# Minibinder substitutions against a Pedobacter DUF3253 protein

The binder covered a mostly helical surface on the DUF3253 domain-containing protein from Pedobacter: a hydrophobic strip near the N-terminus, a neighbouring stretch that mixed aliphatic and charged side chains, and the flanking loops. All structures and binding outcomes here came from computational prediction, and none was measured.

Target sequence: MKIVFGNQLITACVIQMMQEKQIIAERILMVAAQRGPDKSTCPSEIARMLFPNDWRKYMGIIMEVAIDLTIGGKIAITQKGKAVDVGKIKGPVRIKQHTLTV

Starting binder, 79 residues: QITEQAVDEFIDQTITLYGGDPDDTTPPNTINTSEIIRYLINTLINAGQKKLAIKAAEKFLKKGRKSKKIKILLKRLKS

Backbone model:
């Protein structure tokens, strides 16, 4: 997709963010699938895998991607073993494979 | 460091170029105005410009745009 804007610096930053969000989404899905329905991962684990030298900087964007994937029905975000409302998240979360409901 | 003027121009240009007001009903992986603005907001957060990210989200929503994802993001930024 081509983005055409007058500010070349902000455009370049936005394009890079789009690419980073795609990489993050793919890694979250892969790790969640590897862990299966009974295990989980967390945003910091994903951050350290993808961005080991600067992982704290990426915690916010990884959380945003996890929320997008939850809204899309691809994963579940949990706290203390319970699925959470993505509009009310506070504090540390776990990320796990979305379980199909009957 | 990204300026408020550059953000304002980016938002206005995005709305002009991509038109319609896509909402949460847009299929996944589709790029639209709201998705582009979410990328802008996250870019600002990643650059340490949280206050400007909040202003950008509020400006976009004030233009009559509906985006559940931007509303969720704004709530997290203000919490």
């Amino acid at each position: 997709m081509k983005i055409v804007f007058g500010n070349q610096l902000i455009t370049a930053c936005v394009i890079q963010m789009m690419q980073e969000k795609q990489i993050i989404a793919e890694r979250i899905l892969m790790v969640a699938a590897q862990r299966g329905p009974d295990k989980s991962t967390c945003p910091s684990e994903i951050a350290r895998m993808l961005f080991p030298n600067d992982w704290r900087k990426y915690m916010g964007i990884i959380m945003e991607v996890a929320i997008d994937l939850t809204i899309g029905g691809k994963i579940a975000i949990t706290q203390k073993g319970k699925a959470v409302d993505v509009g009310k998240i506070k504090g540390p979360v776990r990320i796990k494979q979305h379980t199909l409901t009957v | 460091q990204i300026t408020e003027q550059a953000v304002d121009e980016f938002i206005d240009q995005t709305i002009t170029l991509y038109g319609g007001d896509p909402d949460d009903t847009t299929p996944p992986n589709t790029i639209n105005t709201s998705e582009i603005i979410r990328y802008l907001i996250n870019t600002l957060i990643n650059a340490g410009q949280k206050k400007l990210a909040i202003k950008a989200a509020e400006k976009f929503l004030k233009k009559g745009r509906k985006s559940k994802k931007i509303k969720i993001l704004l709530k997290r930024l203000k919490s």

Binder helices 1 and 2 lay along the strip, formed by target Ile10, Cys13, Val14, Met17 and Met18, while helix 4 met target Met63, Glu64, Ile67, Asp68 and Ile71. Each variant was made from and compared with the reference, the best design up to that point.

## Helices 2 and 4, around target Met17 and Asp68

Y39N raised predicted affinity sharply and became the reference. On binder helix 2, Tyr39 had rested against target Val14, Met17, Met18 and Lys21. Asn39 gave up Val14, kept the others and hydrogen-bonded to Lys21, while binder Lys69 gained a salt bridge to target Asp68. The ring may have been too bulky for this site, and the new polar contacts may also have contributed.

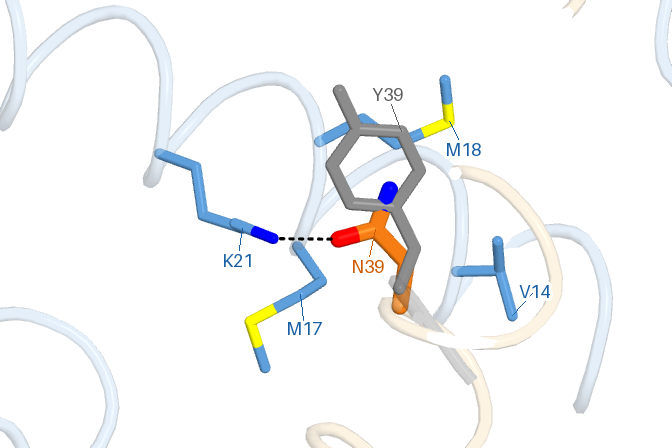
Y39N, with the old side chain in gray, the new one in orange, and target Val14, Met17, Met18 and Lys21 in blue. Throughout, dashed lines are the polar contacts of just the one model drawn; the text goes by what most predictions agree on, which may be fewer bonds.

The predicted effect of N42Y, one turn along, was negative. Binder Asn42 had touched target Met17, and tyrosine also reached Lys21, Ile61 and Glu64. However, the salt bridges from binder Arg38 to target Glu64 and from binder Lys69 to target Asp68 disappeared, perhaps outweighing the extra packing. Asn42 stayed.

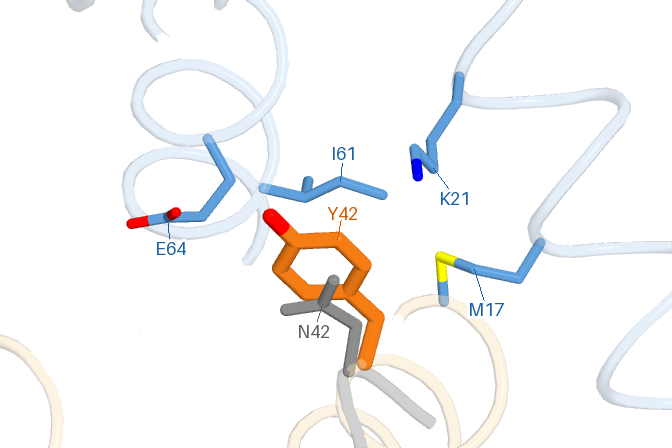
N42Y among target Met17, Lys21, Ile61 and Glu64.

K69R, on helix 4, left predicted affinity about level and was not kept. Arginine still lay against target Ile71 but lost the lysine's packing and salt bridge with Asp68, suggesting that this particular charge pair was not essential.

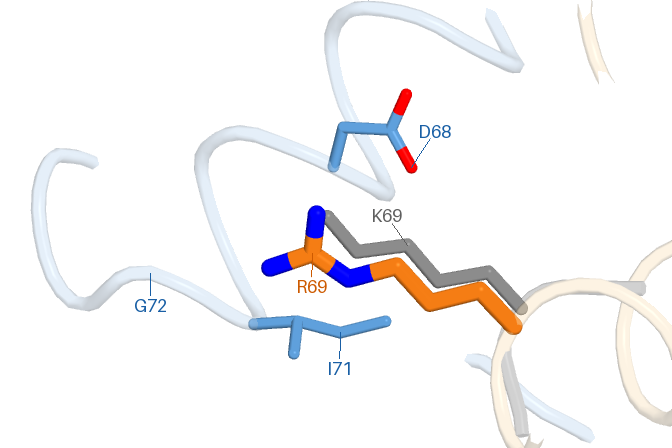
K69R beside target Asp68, Ile71 and Gly72.

## The hydrophobic strip, from target Ile10 to Met18

A6Q was expected to make little difference, and the reference stood. On binder helix 1, alanine and glutamine alike only grazed target Asn7 and Ile10, so the longer polar side chain found no new partner.

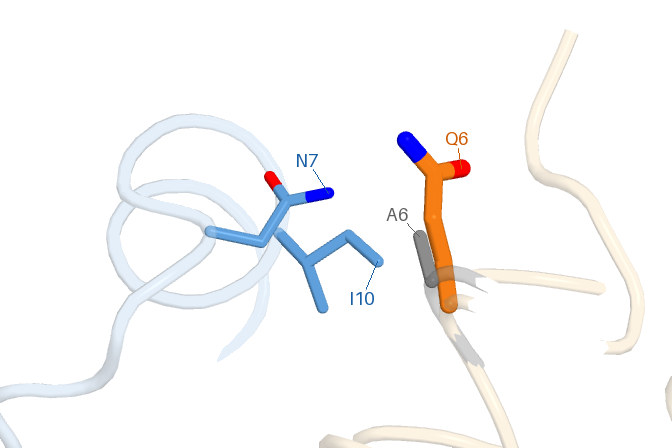
A6Q near target Asn7 and Ile10.

With I2K, predicted affinity fell steeply. Ile2, in the binder's N-terminal loop, had leaned on target Ile10. The lysine variant could not be placed reliably on the target, so its contacts were unknown, but a charged side chain was plausibly a poor replacement in a hydrophobic pairing. Ile2 was retained.

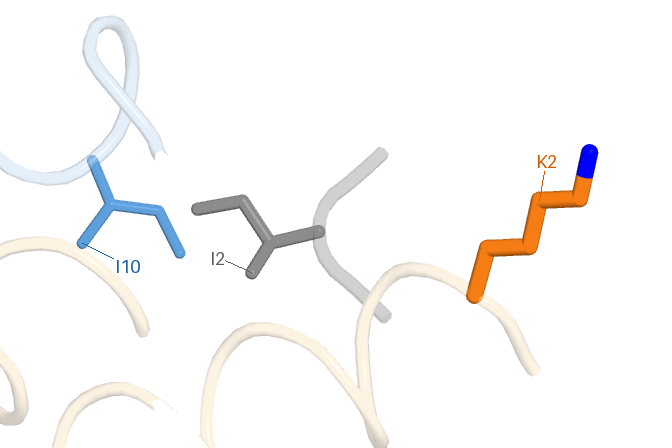
I2K near target Ile10, with the variant overlaid on the reference pose.

F10L had a strongly negative predicted effect and was dropped. Phe10 on binder helix 1 had spanned target Phe5, Ile10 and Val14, whereas leucine reached only Phe5. Being hydrophobic was evidently not enough here, and the side chain probably had to hold on to the target helix.

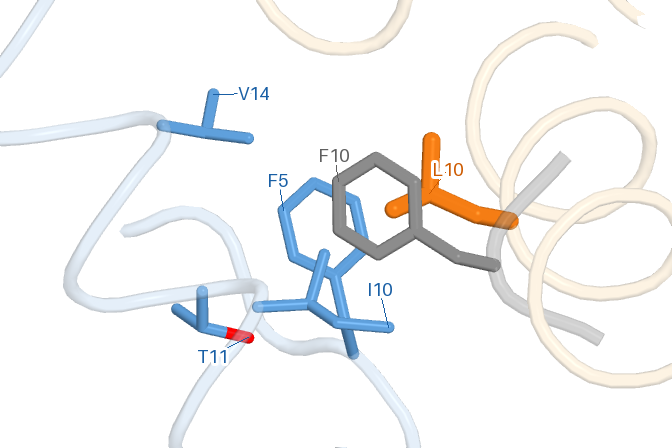
F10L with target Phe5, Ile10, Thr11 and Val14.

Predicted affinity hardly moved with I36F, which was not adopted. Ile36 on binder helix 2 had only brushed target Val14, while phenylalanine settled against both Val14 and Met18. The contacts did not explain why this added packing brought no benefit.

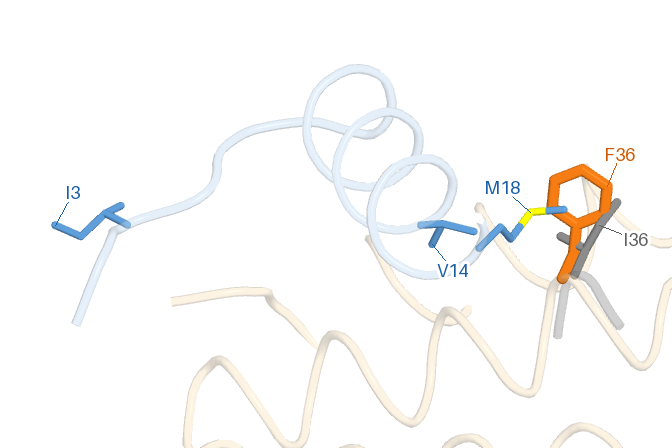
I36F facing target Ile3, Val14 and Met18.

N39L was expected to help, and it became the reference. Leucine lost the asparagine's hydrogen bond to target Lys21 but still contacted Met17, Met18 and Lys21, and it recovered Val14. Binder Asn46 also gained contact with target Met17. Leucine thus touched the same residues as the original tyrosine, which suggested that the site favored a compact hydrophobic side chain and did not require the hydrogen bond.

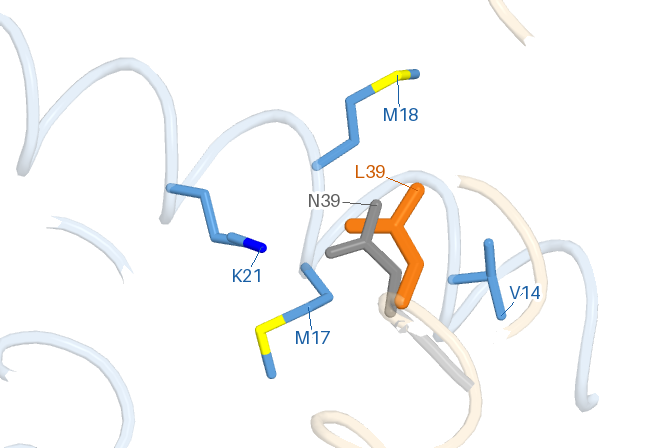
N39L against target Val14, Met17, Met18 and Lys21.

F10R brought a large fall in predicted affinity and was discarded. In this reference, binder Phe10 sat on target Ile10 and Val14. No dependable bound arrangement emerged with arginine, possibly because burying a charge against those nonpolar residues was costly.

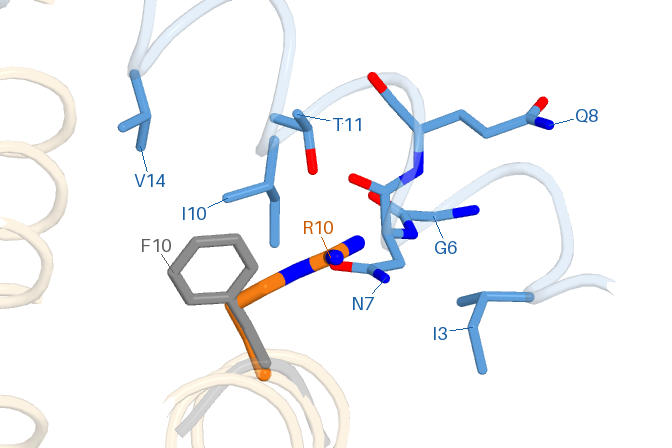
F10R superimposed on the reference pose, with target residues including Asn7, Ile10, Thr11 and Val14.

## Helix 2, between target Met17 and Ile61

The predicted effect of N46M was positive, and it joined Leu39 in the reference. Binder Asn46 had contacted target Met17 and Lys57, and methionine kept both while extending to Tyr58 and Ile61. Its flexible, nonpolar chain probably filled this patch better. Elsewhere, binder Leu17 met target Val4, and hydrogen bonds formed from binder Tyr18 to the target Lys2 backbone and from binder Asn42 to target Lys21.

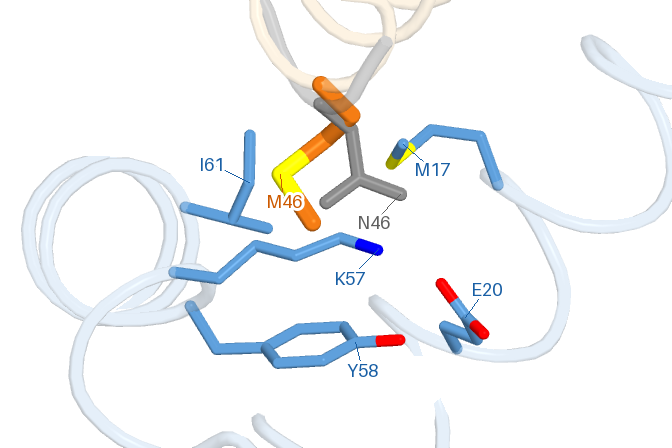
N46M with target Met17, Glu20, Lys57, Tyr58 and Ile61.

N42Y, repeated on this reference, was expected to hurt badly. Binder Asn42 now lay against target Met17 and Ile61 and hydrogen-bonded to Lys21 and Glu64. Tyrosine touched all of them but made neither bond, and the bridge from binder Arg38 to target Glu64 was again lost, although binder Arg76 gained one to that glutamate. The small amide, which seemed to suit this charged neighbourhood better, was kept.

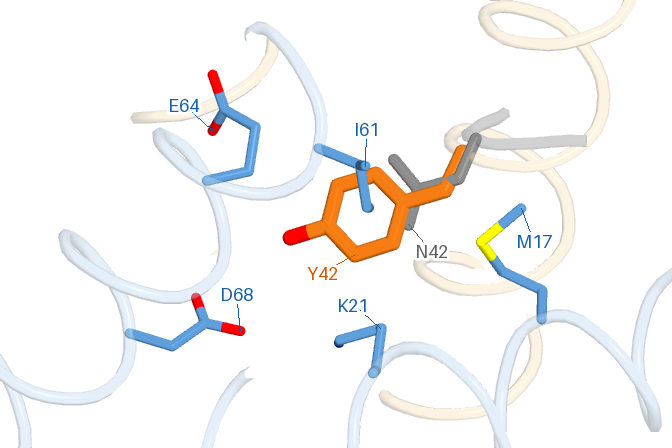
N42Y surrounded by target Met17, Lys21, Ile61, Glu64 and Asp68.

## Around helix 1 and the target's N-terminal segment

A6W lowered predicted affinity and was set aside. Binder Ala6 had only skimmed target Asn7 and Ile10, whereas tryptophan packed against Ile10. Binder Phe10 lost its own contact with that residue, binder Gln13 its hydrogen bond to the target Gly6 backbone, and binder Leu17 its contact with target Val4. The large ring may have displaced more useful interactions than it supplied.

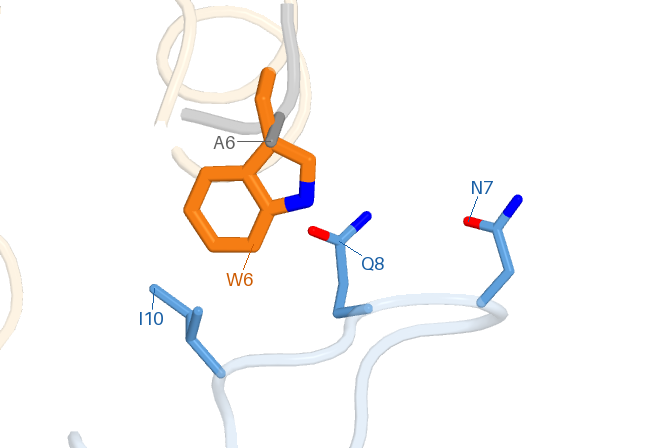
A6W next to target Asn7, Gln8 and Ile10.

For L40E, on helix 2, the predicted effect was strongly negative. Leucine had made only glancing contact with target Ile10 and Val14, and glutamate just grazed Val14. Yet binder Ile2, Leu17 and Tyr18 lost their respective contacts with target Ile10, Val4 and the Lys2 backbone. A charge beside the hydrophobic strip may have unsettled the binder's N-terminal loop and helix 1. Leu40 remained.

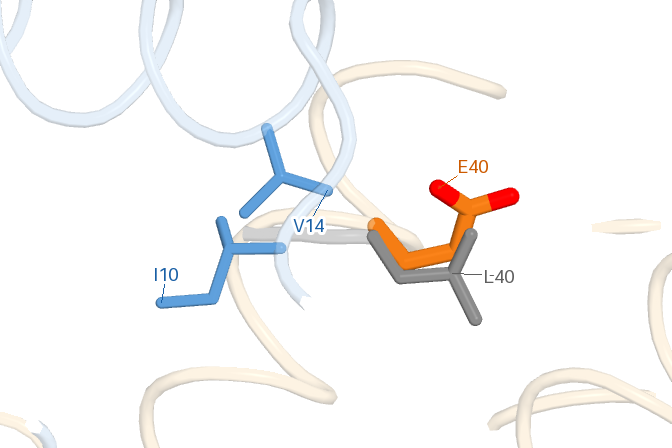
L40E near target Ile10 and Val14.

F10I was predicted to be roughly neutral and was not carried forward. Compared with phenylalanine, the binder's isoleucine exchanged target Val14 for Phe5 but kept target Ile10. The leucine variant had lost that contact on an earlier reference, which might explain why two similar side chains fared so differently.

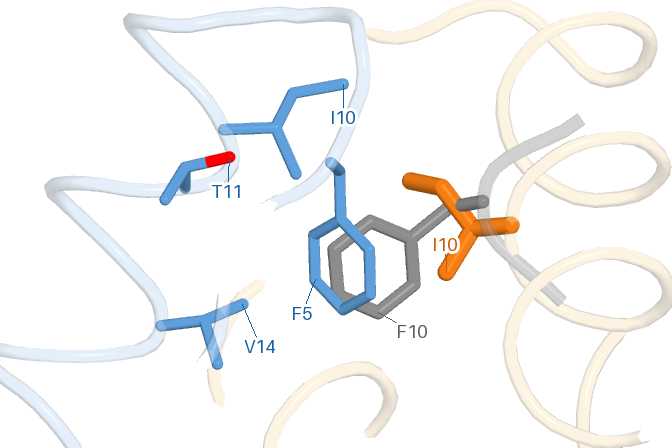
F10I with target Phe5, Ile10, Thr11 and Val14.

Predicted affinity held steady with F10Y, so Phe10 stayed. Tyrosine lost target Val14 but kept target Ile10, and it both touched and hydrogen-bonded to Thr11. A polar partner may have offset the cost of bringing a hydroxyl into the interface.

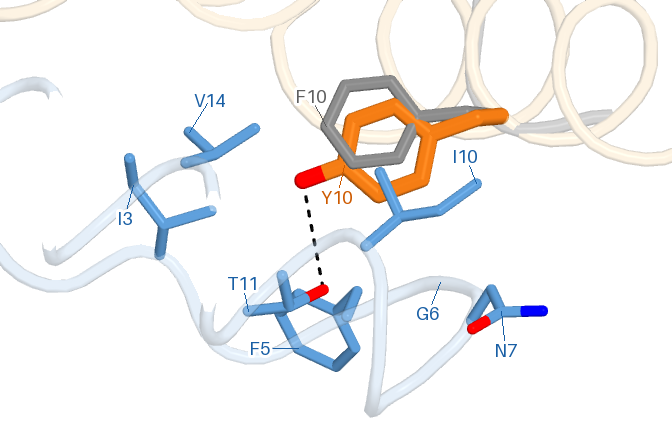
F10Y with target residues including Phe5, Ile10, Thr11 and Val14.

Q5K had no appreciable predicted effect and left the reference in place. Neither glutamine nor lysine made a lasting target contact from this helix 1 position, consistent with a site outside the binding surface.

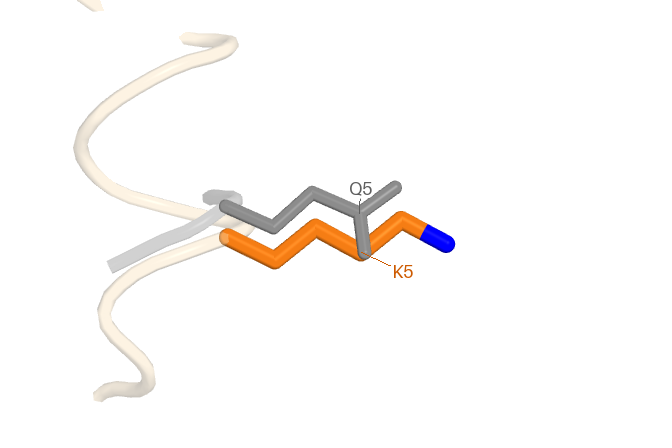
Q5K, with no target residue close enough to be drawn.

## The whole interface

The best design carried Y39L/N46M, with position 39 reached by way of asparagine. Its predicted affinity was far above that of the starting binder, and its interface was modelled with confidence.

Final binder: QITEQAVDEFIDQTITLYGGDPDDTTPPNTINTSEIIRLLINTLIMAGQKKLAIKAAEKFLKKGRKSKKIKILLKRLKS

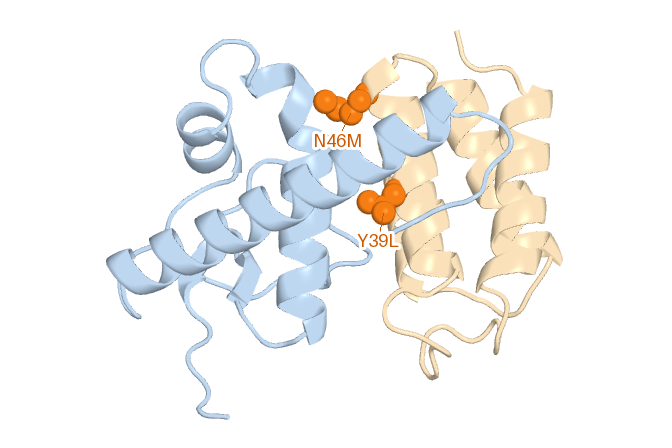
The final complex, with the target in pale blue, the binder in pale orange, and the substituted side chains Leu39 and Met46 as orange spheres.

The predictions favored nonpolar side chains of suitable size on binder helix 2: a compact leucine at 39 against target Val14, Met17 and Met18, and a longer methionine at 46 reaching target Tyr58 and Ile61. Between them, they favored binder Asn42, hydrogen-bonded to target Lys21 and Glu64. Target Ile10 appeared to need hydrophobic cover from binder Ile2 and from position 10, where phenylalanine, tyrosine and isoleucine were comparable. Binder Arg38's salt bridges to target Glu64 and Asp68, and hydrogen bonds from binder Gln13, Tyr18 and Lys75 to the target backbone, bordered this core, though those positions were never varied.

The predictions argued against the charges tried at binder positions 2, 10 and 40, leucine at 10, and large rings at 6, 39 and 42. Overall, they favored added hydrophobic packing where it left the neighbouring contacts intact.